Side-chain edits in a nanobody against an anti-anti-sigma factor

An asparagine stood out on one helix of the target, an anti-anti-sigma factor from Streptomycetaceae. Its amide side chain, able to both donate and accept hydrogen bonds, interrupted a stretch rich in leucines.

The target sequence was: MSTQHDAPGDPLAGELPRIVAPHGDLDADTLGPLRHALTEAADAGQVVVLDARGITFADSSFLNLLLSTHQRTDLRVAAVPPQLARLLRIVGVDQVLKVYTTAEEALTA

The binder, a nanobody of 115 residues, started as: QLQLVESGGGLVQAGGSMRLSCAASRNIDNFYGGWHRQAPGKQRELVAIIVSGTISYADSVKGRFTISRDNTKNTVYLQMNSLKVEDTAVYYCAATDPSRVERYWGQGTQVTVSS

Here is the predicted structure of the unmutated complex.
């Protein structure tokens, strides 16, 4: 039922990647669960793989969360949908974040 | 529709400091701010960005450059310290409208760092 990544206080949590795969529209109203998961992982010093495959929309709140997480821990972003990738590129965030084609590649980086 | 004008560039000795300003022709509170640069023969590269309240820098300038903004003056700044010859480039201000996914550029200001 539970995994090592779900167990608070697990002494190995910081050594294992946390995989987070949000779905749907991500804005200030819907970002709460993702913010919580990323904050938890960053507090634990975990490598985080964000699998972006299911994201249909994202705004500045999402970009801000990614950048702040990047400053706190090893954040790897994978499988970015084309429209989101264009936003990252135009803002320049793709030059700051570690972006991978697949989650598998991000895990083995 | 939006005009950005950089100023403050010029010639500076290595180890020196310089502050660039980017004045916007109208309110840009909801825009993302940024600075990019293009050295001779190279592609334009990111230097620094402000996304809402979060600031990020290119690795090559971390600890030496500081981006900031003054929304009352519609102005974005780049403070450059401990300048190196490899910082020589034309520096461009950028403002990105996230709602339209559109980016506006200034005309650029030359920064030349001499040894």
């Amino acid at each position: 039922m539970s995994t090592q990544h779900d167990a608070p206080g697990d002494p190995l949590a910081g050594e294992l990647p946390r995989i987070v795969a949000p779905h749907g529209d991500l804005d200030a109203d819907t970002l709460g669960p993702l913010r919580h998961a990323l904050t938890e992982a960053a507090d634990a010093g975990q490598v985080v793989v964000l699998d972006a495959r299911g994201i249909t929309f994202a705004d500045s709140s999402f970009l801000n969360l990614l950048l702040s997480t990047h400053q706190r821990t090893d954040l790897r972003v994978a499988a970015v949908p084309p429209q989101l990738a264009r936003l990252l590129r135009i803002v320049g965030v793709d030059q700051v974040l570690k972006v991978y084609t697949t989650a598998e590649e991000a895990l083995t980086a | 529709q939006l005009q950005l004008v950089e100023s403050g560039g010029g010639l500076v000795q290595a180890g020196g400091s310089m502050r660039l300003s980017c004045a916007a022709s109208r309110n840009i509170d909801n825009f993302y701010g940024g600075w990019h640069r293009q050295a001779p023969g190279k592609q334009r590269e990111l230097v620094a960005i402000i996304v809402s309240g979060t600031i990020s820098y290119a690795d090559s300038v971390k600890g030496r450059f500081t981006i900031s903004r003054d929304n009352t003056k519609n102005t974005v700044y780049l403070q450059m310290n401990s300048l190196k010859v490899e910082d020589t480039a034309v520096y461009y201000c950028a403002a990105t409208d996230p709602s339209r996914v559109e980016r506006y550029w200034g005309q650029g200001t030359q920064v030349t760092v001499s040894s």

Residues were numbered sequentially along each chain, not by an antibody scheme, which made that asparagine N64. All structures and changes in binding were predicted by computation, and none was checked by measurement.

The first mutant carried S56->R in CDR2, the second of the binder's three variable loops, and its predicted affinity decreased relative to the starting design. Neither sequence could be placed reliably on the target, so no contact explained why a long, positive arginine did worse than a small serine.

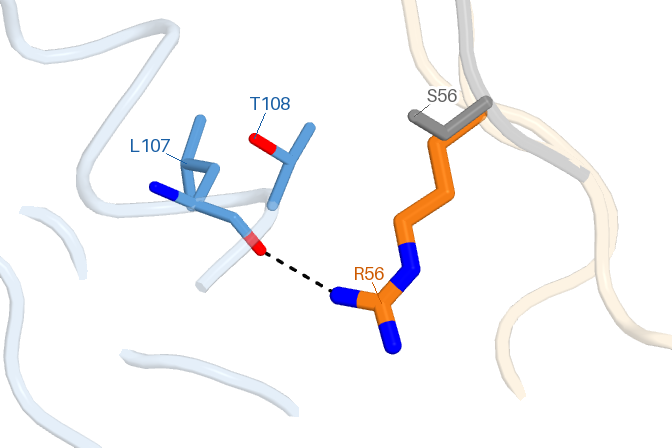
Binder edit S56->R is shown near target L107 and T108, with the old binder laid onto the new pose, the old side chain gray, the new one orange and target residues blue. Only one of the repeated predictions is pictured each time, with dashes for its possible hydrogen bonds; the description keeps to bonds found in a majority of the models.

The I49->Y mutant's predicted affinity for the target decreased. This CDR2 edit exchanged a branched aliphatic side chain for a broad aromatic ring, but the binding geometry was uncertain before and after, which left the cause open.

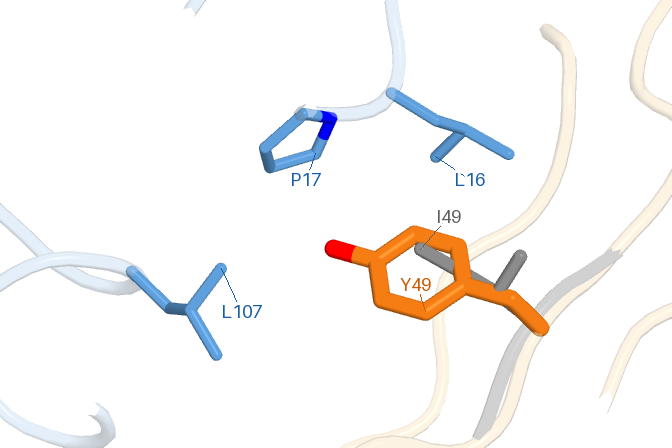
Binder edit I49->Y is shown near target L16, P17 and L107, with the old binder laid onto the new pose.

At the same position, the I49->M mutant showed poorer modelled binding than the starting design. Again there was no trustworthy complex to inspect. Since methionine is also nonpolar, the result suggested that hydrophobicity alone could not replace the shape of isoleucine.

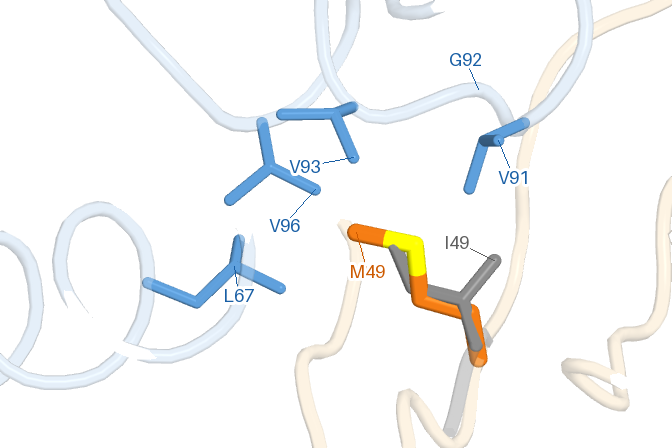
Binder edit I49->M is shown with target L67, V91, G92, V93 and V96.

S52->L, also in the binder's CDR2, was expected to lower affinity. A small polar side chain became a larger nonpolar one, but neither version had a dependable placement from which to read a reason. The starting design remained the best design so far.

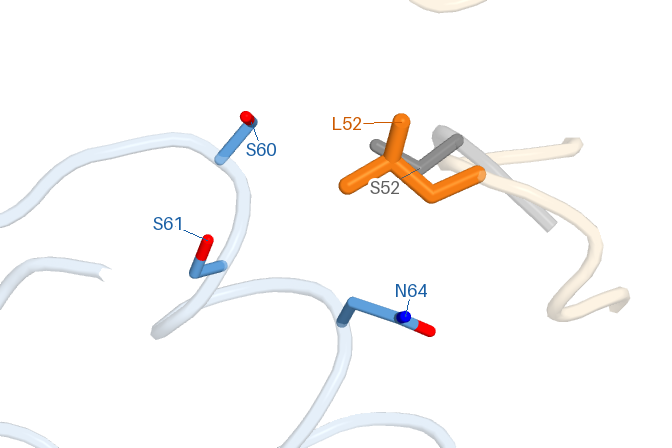
Binder edit S52->L is shown with target S60, S61 and N64.

Following G53->S in CDR2, predicted affinity stayed about level with the starting design. Where the glycine version had no settled position on the target, the new serine formed a hydrogen bond to target N64. That plausible contact brought no clear advantage, and the edit was not kept.

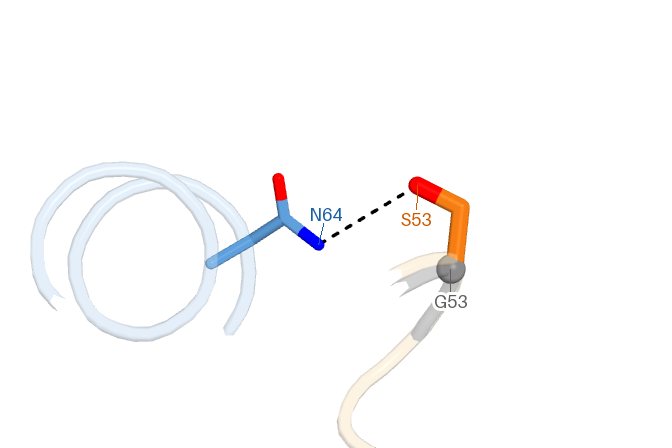
Binder edit G53->S is shown with target N64.

The Y32->D mutant's predicted affinity increased. With tyrosine at this CDR1 position the complex had been uncertain, whereas aspartate hydrogen-bonded to target S60 and rested against target V91. A carboxylate is a good acceptor for a serine hydroxyl, and the shorter side chain may also have been easier to accommodate. This mutant became the best design so far.

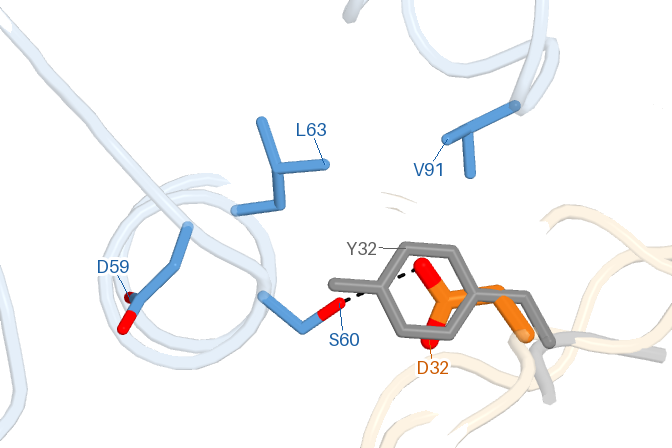
Binder edit Y32->D is shown with target D59, S60, L63 and V91.

Built on that design, the G53->Q mutant showed better modelled binding. Glutamine only grazed target N64, as glycine had, but its neighbours rearranged. Binder V51 and S52 lost their backbone hydrogen bonds to N64, while the backbone of binder T54 gained such a bond. The benefit may have come from this repositioning of the loop. Removing glycine was not sufficient in every setting, since serine had been neutral in the starting design. Q53 was carried forward with D32.

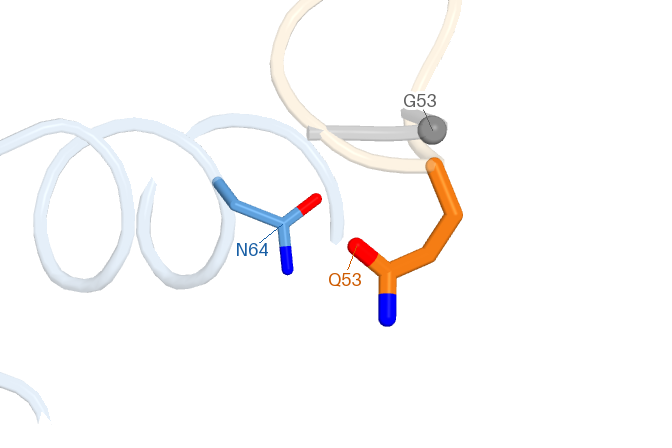
Binder edit G53->Q is shown with target N64.

I49->K in the binder was expected to lower affinity sharply. Isoleucine had lain against target V93, and with lysine the binder could no longer be placed with confidence. Bringing a charge onto a nonpolar surface probably cost hydration with little in return. Together with the tyrosine and methionine mutants, this pointed to a preference for a compact, branched hydrocarbon.

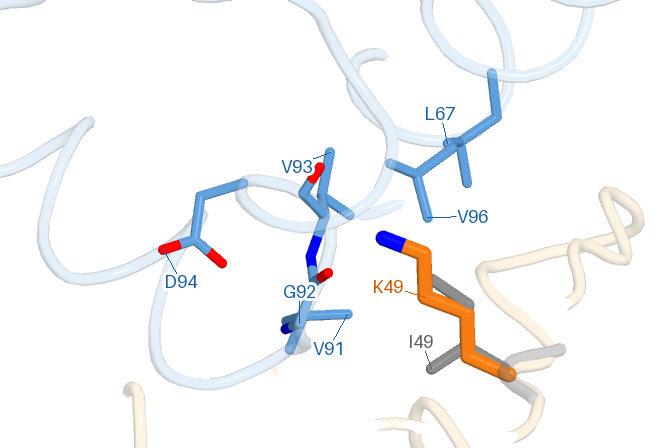
Binder edit I49->K is shown near target L67, V91, V93, D94 and V96, with the mutant laid onto the earlier design's pose.

After T54->D in CDR2, predicted affinity fell far below that of the best design so far. Threonine had hydrogen-bonded to target N64 through both backbone and side chain while touching target L67. The aspartate mutant had no reliable pose. Aspartate lacks both the donor hydroxyl and the methyl group of threonine, so it likely suited this partly polar, partly nonpolar spot poorly.

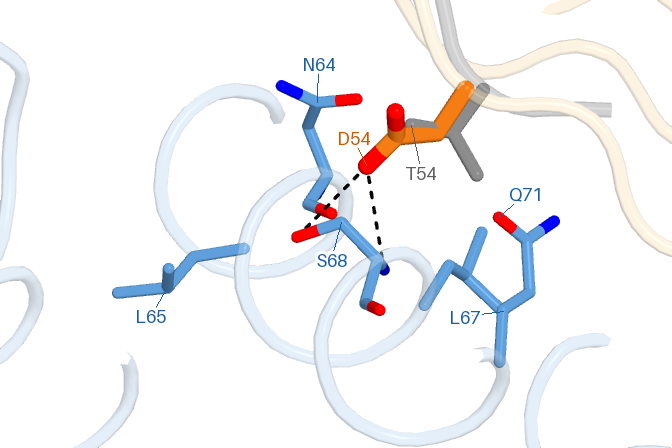
Binder edit T54->D is shown with target N64, L65, L67, S68 and Q71.

The S56->Q mutant's computed affinity decreased. Glutamine kept the contact that serine had made with target V96 and added a hydrogen bond to target Q71, so the contacts alone did not explain the loss. Arginine had also done worse here, and one possibility was that holding a long, flexible side chain in place cost more than it returned.

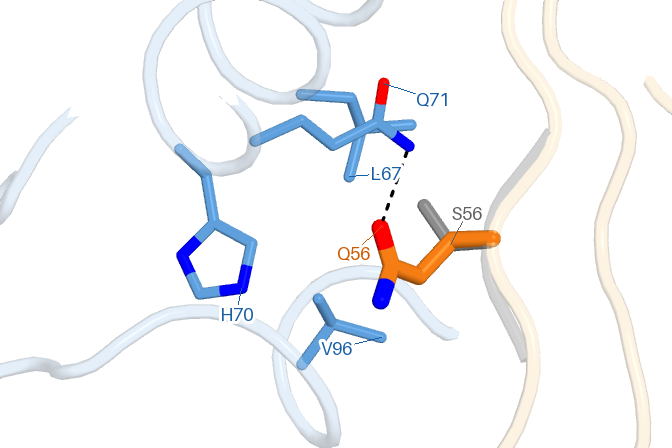
Binder edit S56->Q is shown with target L67, H70, Q71 and V96.

The T96->V mutant, edited in the binder's CDR3, showed better predicted binding. Threonine had sat against target I90 and V91 and hydrogen-bonded to the I90 backbone. Valine, nearly the same shape with a methyl in place of the hydroxyl, kept the packing without the bond. Elsewhere, binder I49 gained contact with target V91, and binder R103 lost a hydrogen bond to the backbone of target R89. A fully nonpolar partner apparently suited this patch well enough to outweigh the lost bonds, and the edit was kept.

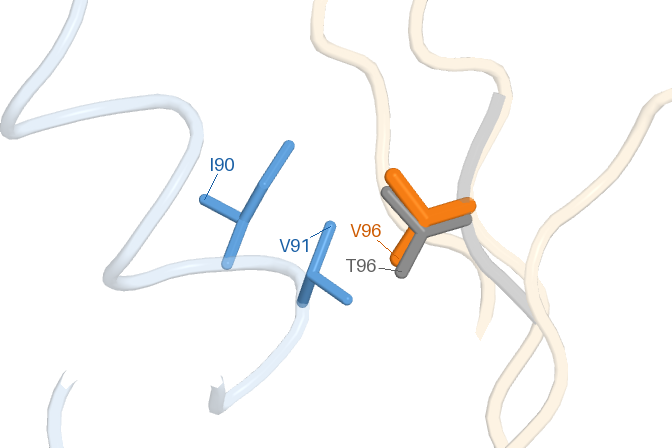
Binder edit T96->V is shown with target I90 and V91.

V51->I in the binder's CDR2 was expected to lower affinity. Valine had nestled among target S60, L63, N64 and L67. Isoleucine retained these contacts, reached target V91 and made a backbone hydrogen bond to N64. Binder I49 and S56 also gained contacts with target G92 and L67, respectively, but binder D32 lost touch with target V91, as did binder S52 with target N64. The extra carbon may have nudged its neighbours out of a snug fit, and valine stayed.

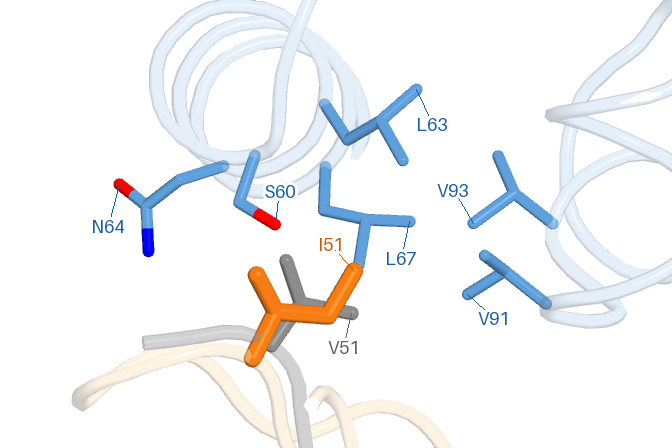
Binder edit V51->I is shown with target S60, L63, N64, L67, V91 and V93.

With P98->V in CDR3, predicted affinity rose above that of the best design so far. Proline had only brushed target S60 and L87, whereas valine settled against target D59 and L87. Binder R103 regained its hydrogen bond to the backbone of target R89, although binder D32 lost contact with target V91. Fuller packing against the leucine may have helped, as may freeing the backbone from the proline ring. The edit was carried forward.

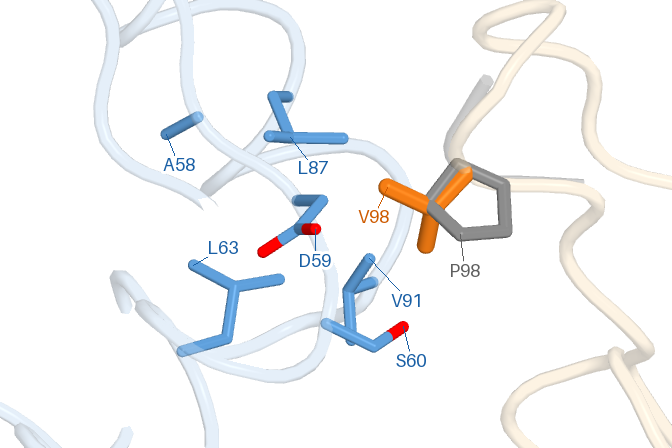
Binder edit P98->V is shown with target A58, D59, S60, L63, L87 and V91.

The V101->Y mutant's predicted affinity was roughly maintained. Valine at this CDR3 position had contacted target R86, L87 and I90, with a hydrogen bond from its backbone to R86. Tyrosine preserved all of this and extended to target Q83. The smaller residue seemed already to supply what mattered, and the edit was not adopted.

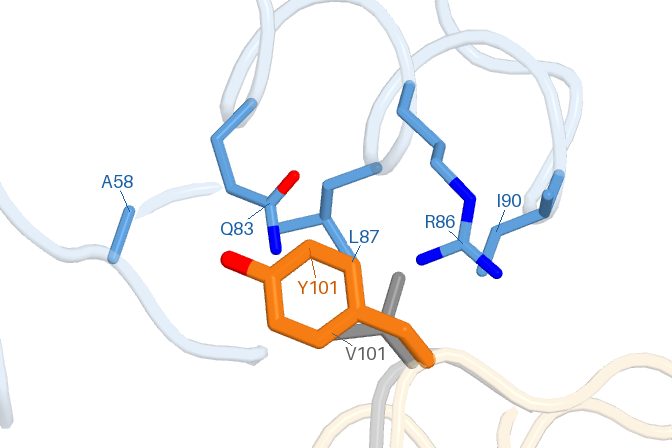
Binder edit V101->Y is shown with target A58, Q83, R86, L87 and I90.

The S52->F mutant showed essentially unchanged modelled binding. Serine had touched target N64, and the ring spread over target S60 and S61 as well. Binder V51 gained contact with target S60, and binder T54 with target S68, but T54 lost its backbone hydrogen bond to N64. These changes may have cancelled out. As with leucine earlier, a larger nonpolar residue offered no advantage, so serine remained.

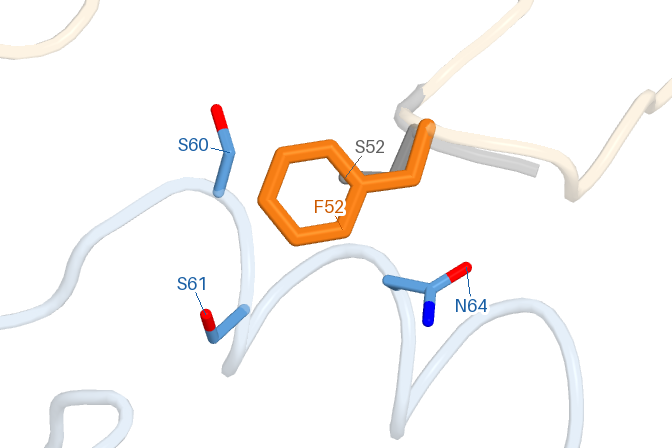
Binder edit S52->F is shown with target S60, S61 and N64.

V51->S in the binder was expected to lower affinity greatly. Serine hydrogen-bonded to target N64 but gave up valine's packing against target L63, N64 and L67. The hydrogen bond from binder D32 to target S60 vanished, along with the S52 contact and the T54 backbone bond from the binder to N64. New contacts of binder Q53 and T54 with target N64, and of binder V98 with target L63, did not compensate. Read alongside isoleucine, this suggested that the position needed a nonpolar side chain of about valine's size.

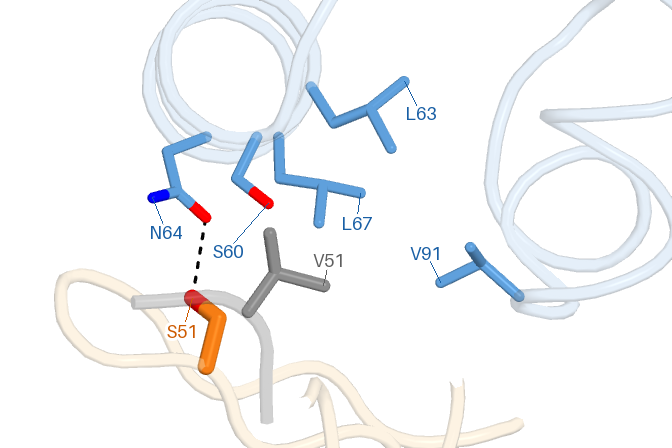
Binder edit V51->S is shown with target S60, L63, N64, L67 and V91.

When I49->Y was made again, now on the best design so far, predicted affinity decreased steeply. Tyrosine touched target V93 just as isoleucine had, but binder framework residue L46 lost its packing against target Q95. The bulky ring may have propped the surfaces apart, though so small a change in contacts only partly explained so large a drop. Isoleucine was retained.

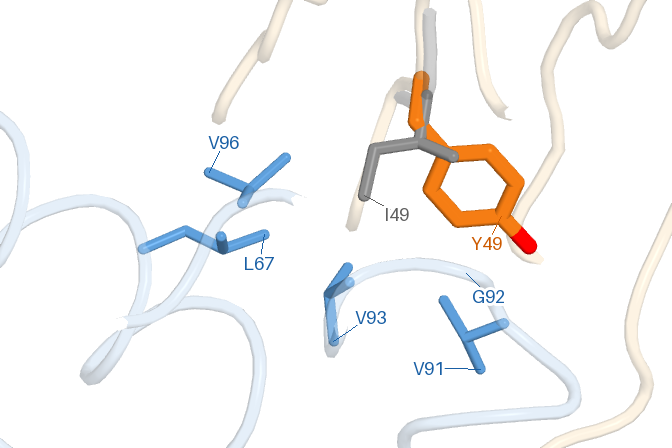
Binder edit I49->Y is shown with target L67, V91, G92, V93 and V96.

The best design overall combined Y32->D, G53->Q, T96->V and P98->V. It was predicted to bind far better than the starting design, and its interface was modelled with confidence.

Its sequence was: QLQLVESGGGLVQAGGSMRLSCAASRNIDNFDGGWHRQAPGKQRELVAIIVSQTISYADSVKGRFTISRDNTKNTVYLQMNSLKVEDTAVYYCAAVDVSRVERYWGQGTQVTVSS

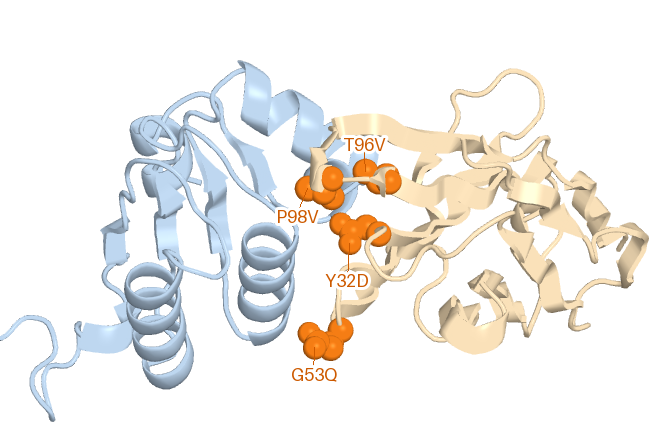
The whole final complex is shown with the target pale blue, the binder pale orange and the side chains that differ from the start as orange spheres.

Taken together, the predictions favored compact, branched, nonpolar side chains against this target's helices. Binder I49 met target V93, binder V51 met target L63 and L67, binder V96 met target I90 and V91, and binder V98 met target L87. Binder position 101, beside target R86, L87 and I90, accepted either valine or tyrosine.

Around that packing, the predictions favored an aspartate at binder position 32 to bond with target S60, and a threonine at 54 to bond with target N64 while touching L67. Glutamine was preferred at 53, probably for its effect on the loop, and serine sufficed at 52 and 56. Binder L46, I55 and R103 added hydrogen bonds to target Q95, Q71 and the backbone of R89 and I90, respectively, although no edit tested them and R103 lay close to the like charge of R89.

The predictions disfavored charge at binder positions 49 and 54, aromatic or flexible replacements at 49, either a larger or a smaller polar residue at 51, and long side chains at 56. An added hydrogen bond or contact was not enough by itself to raise predicted affinity, which appeared to depend more on matching each side chain's size and polarity to the surface it faced.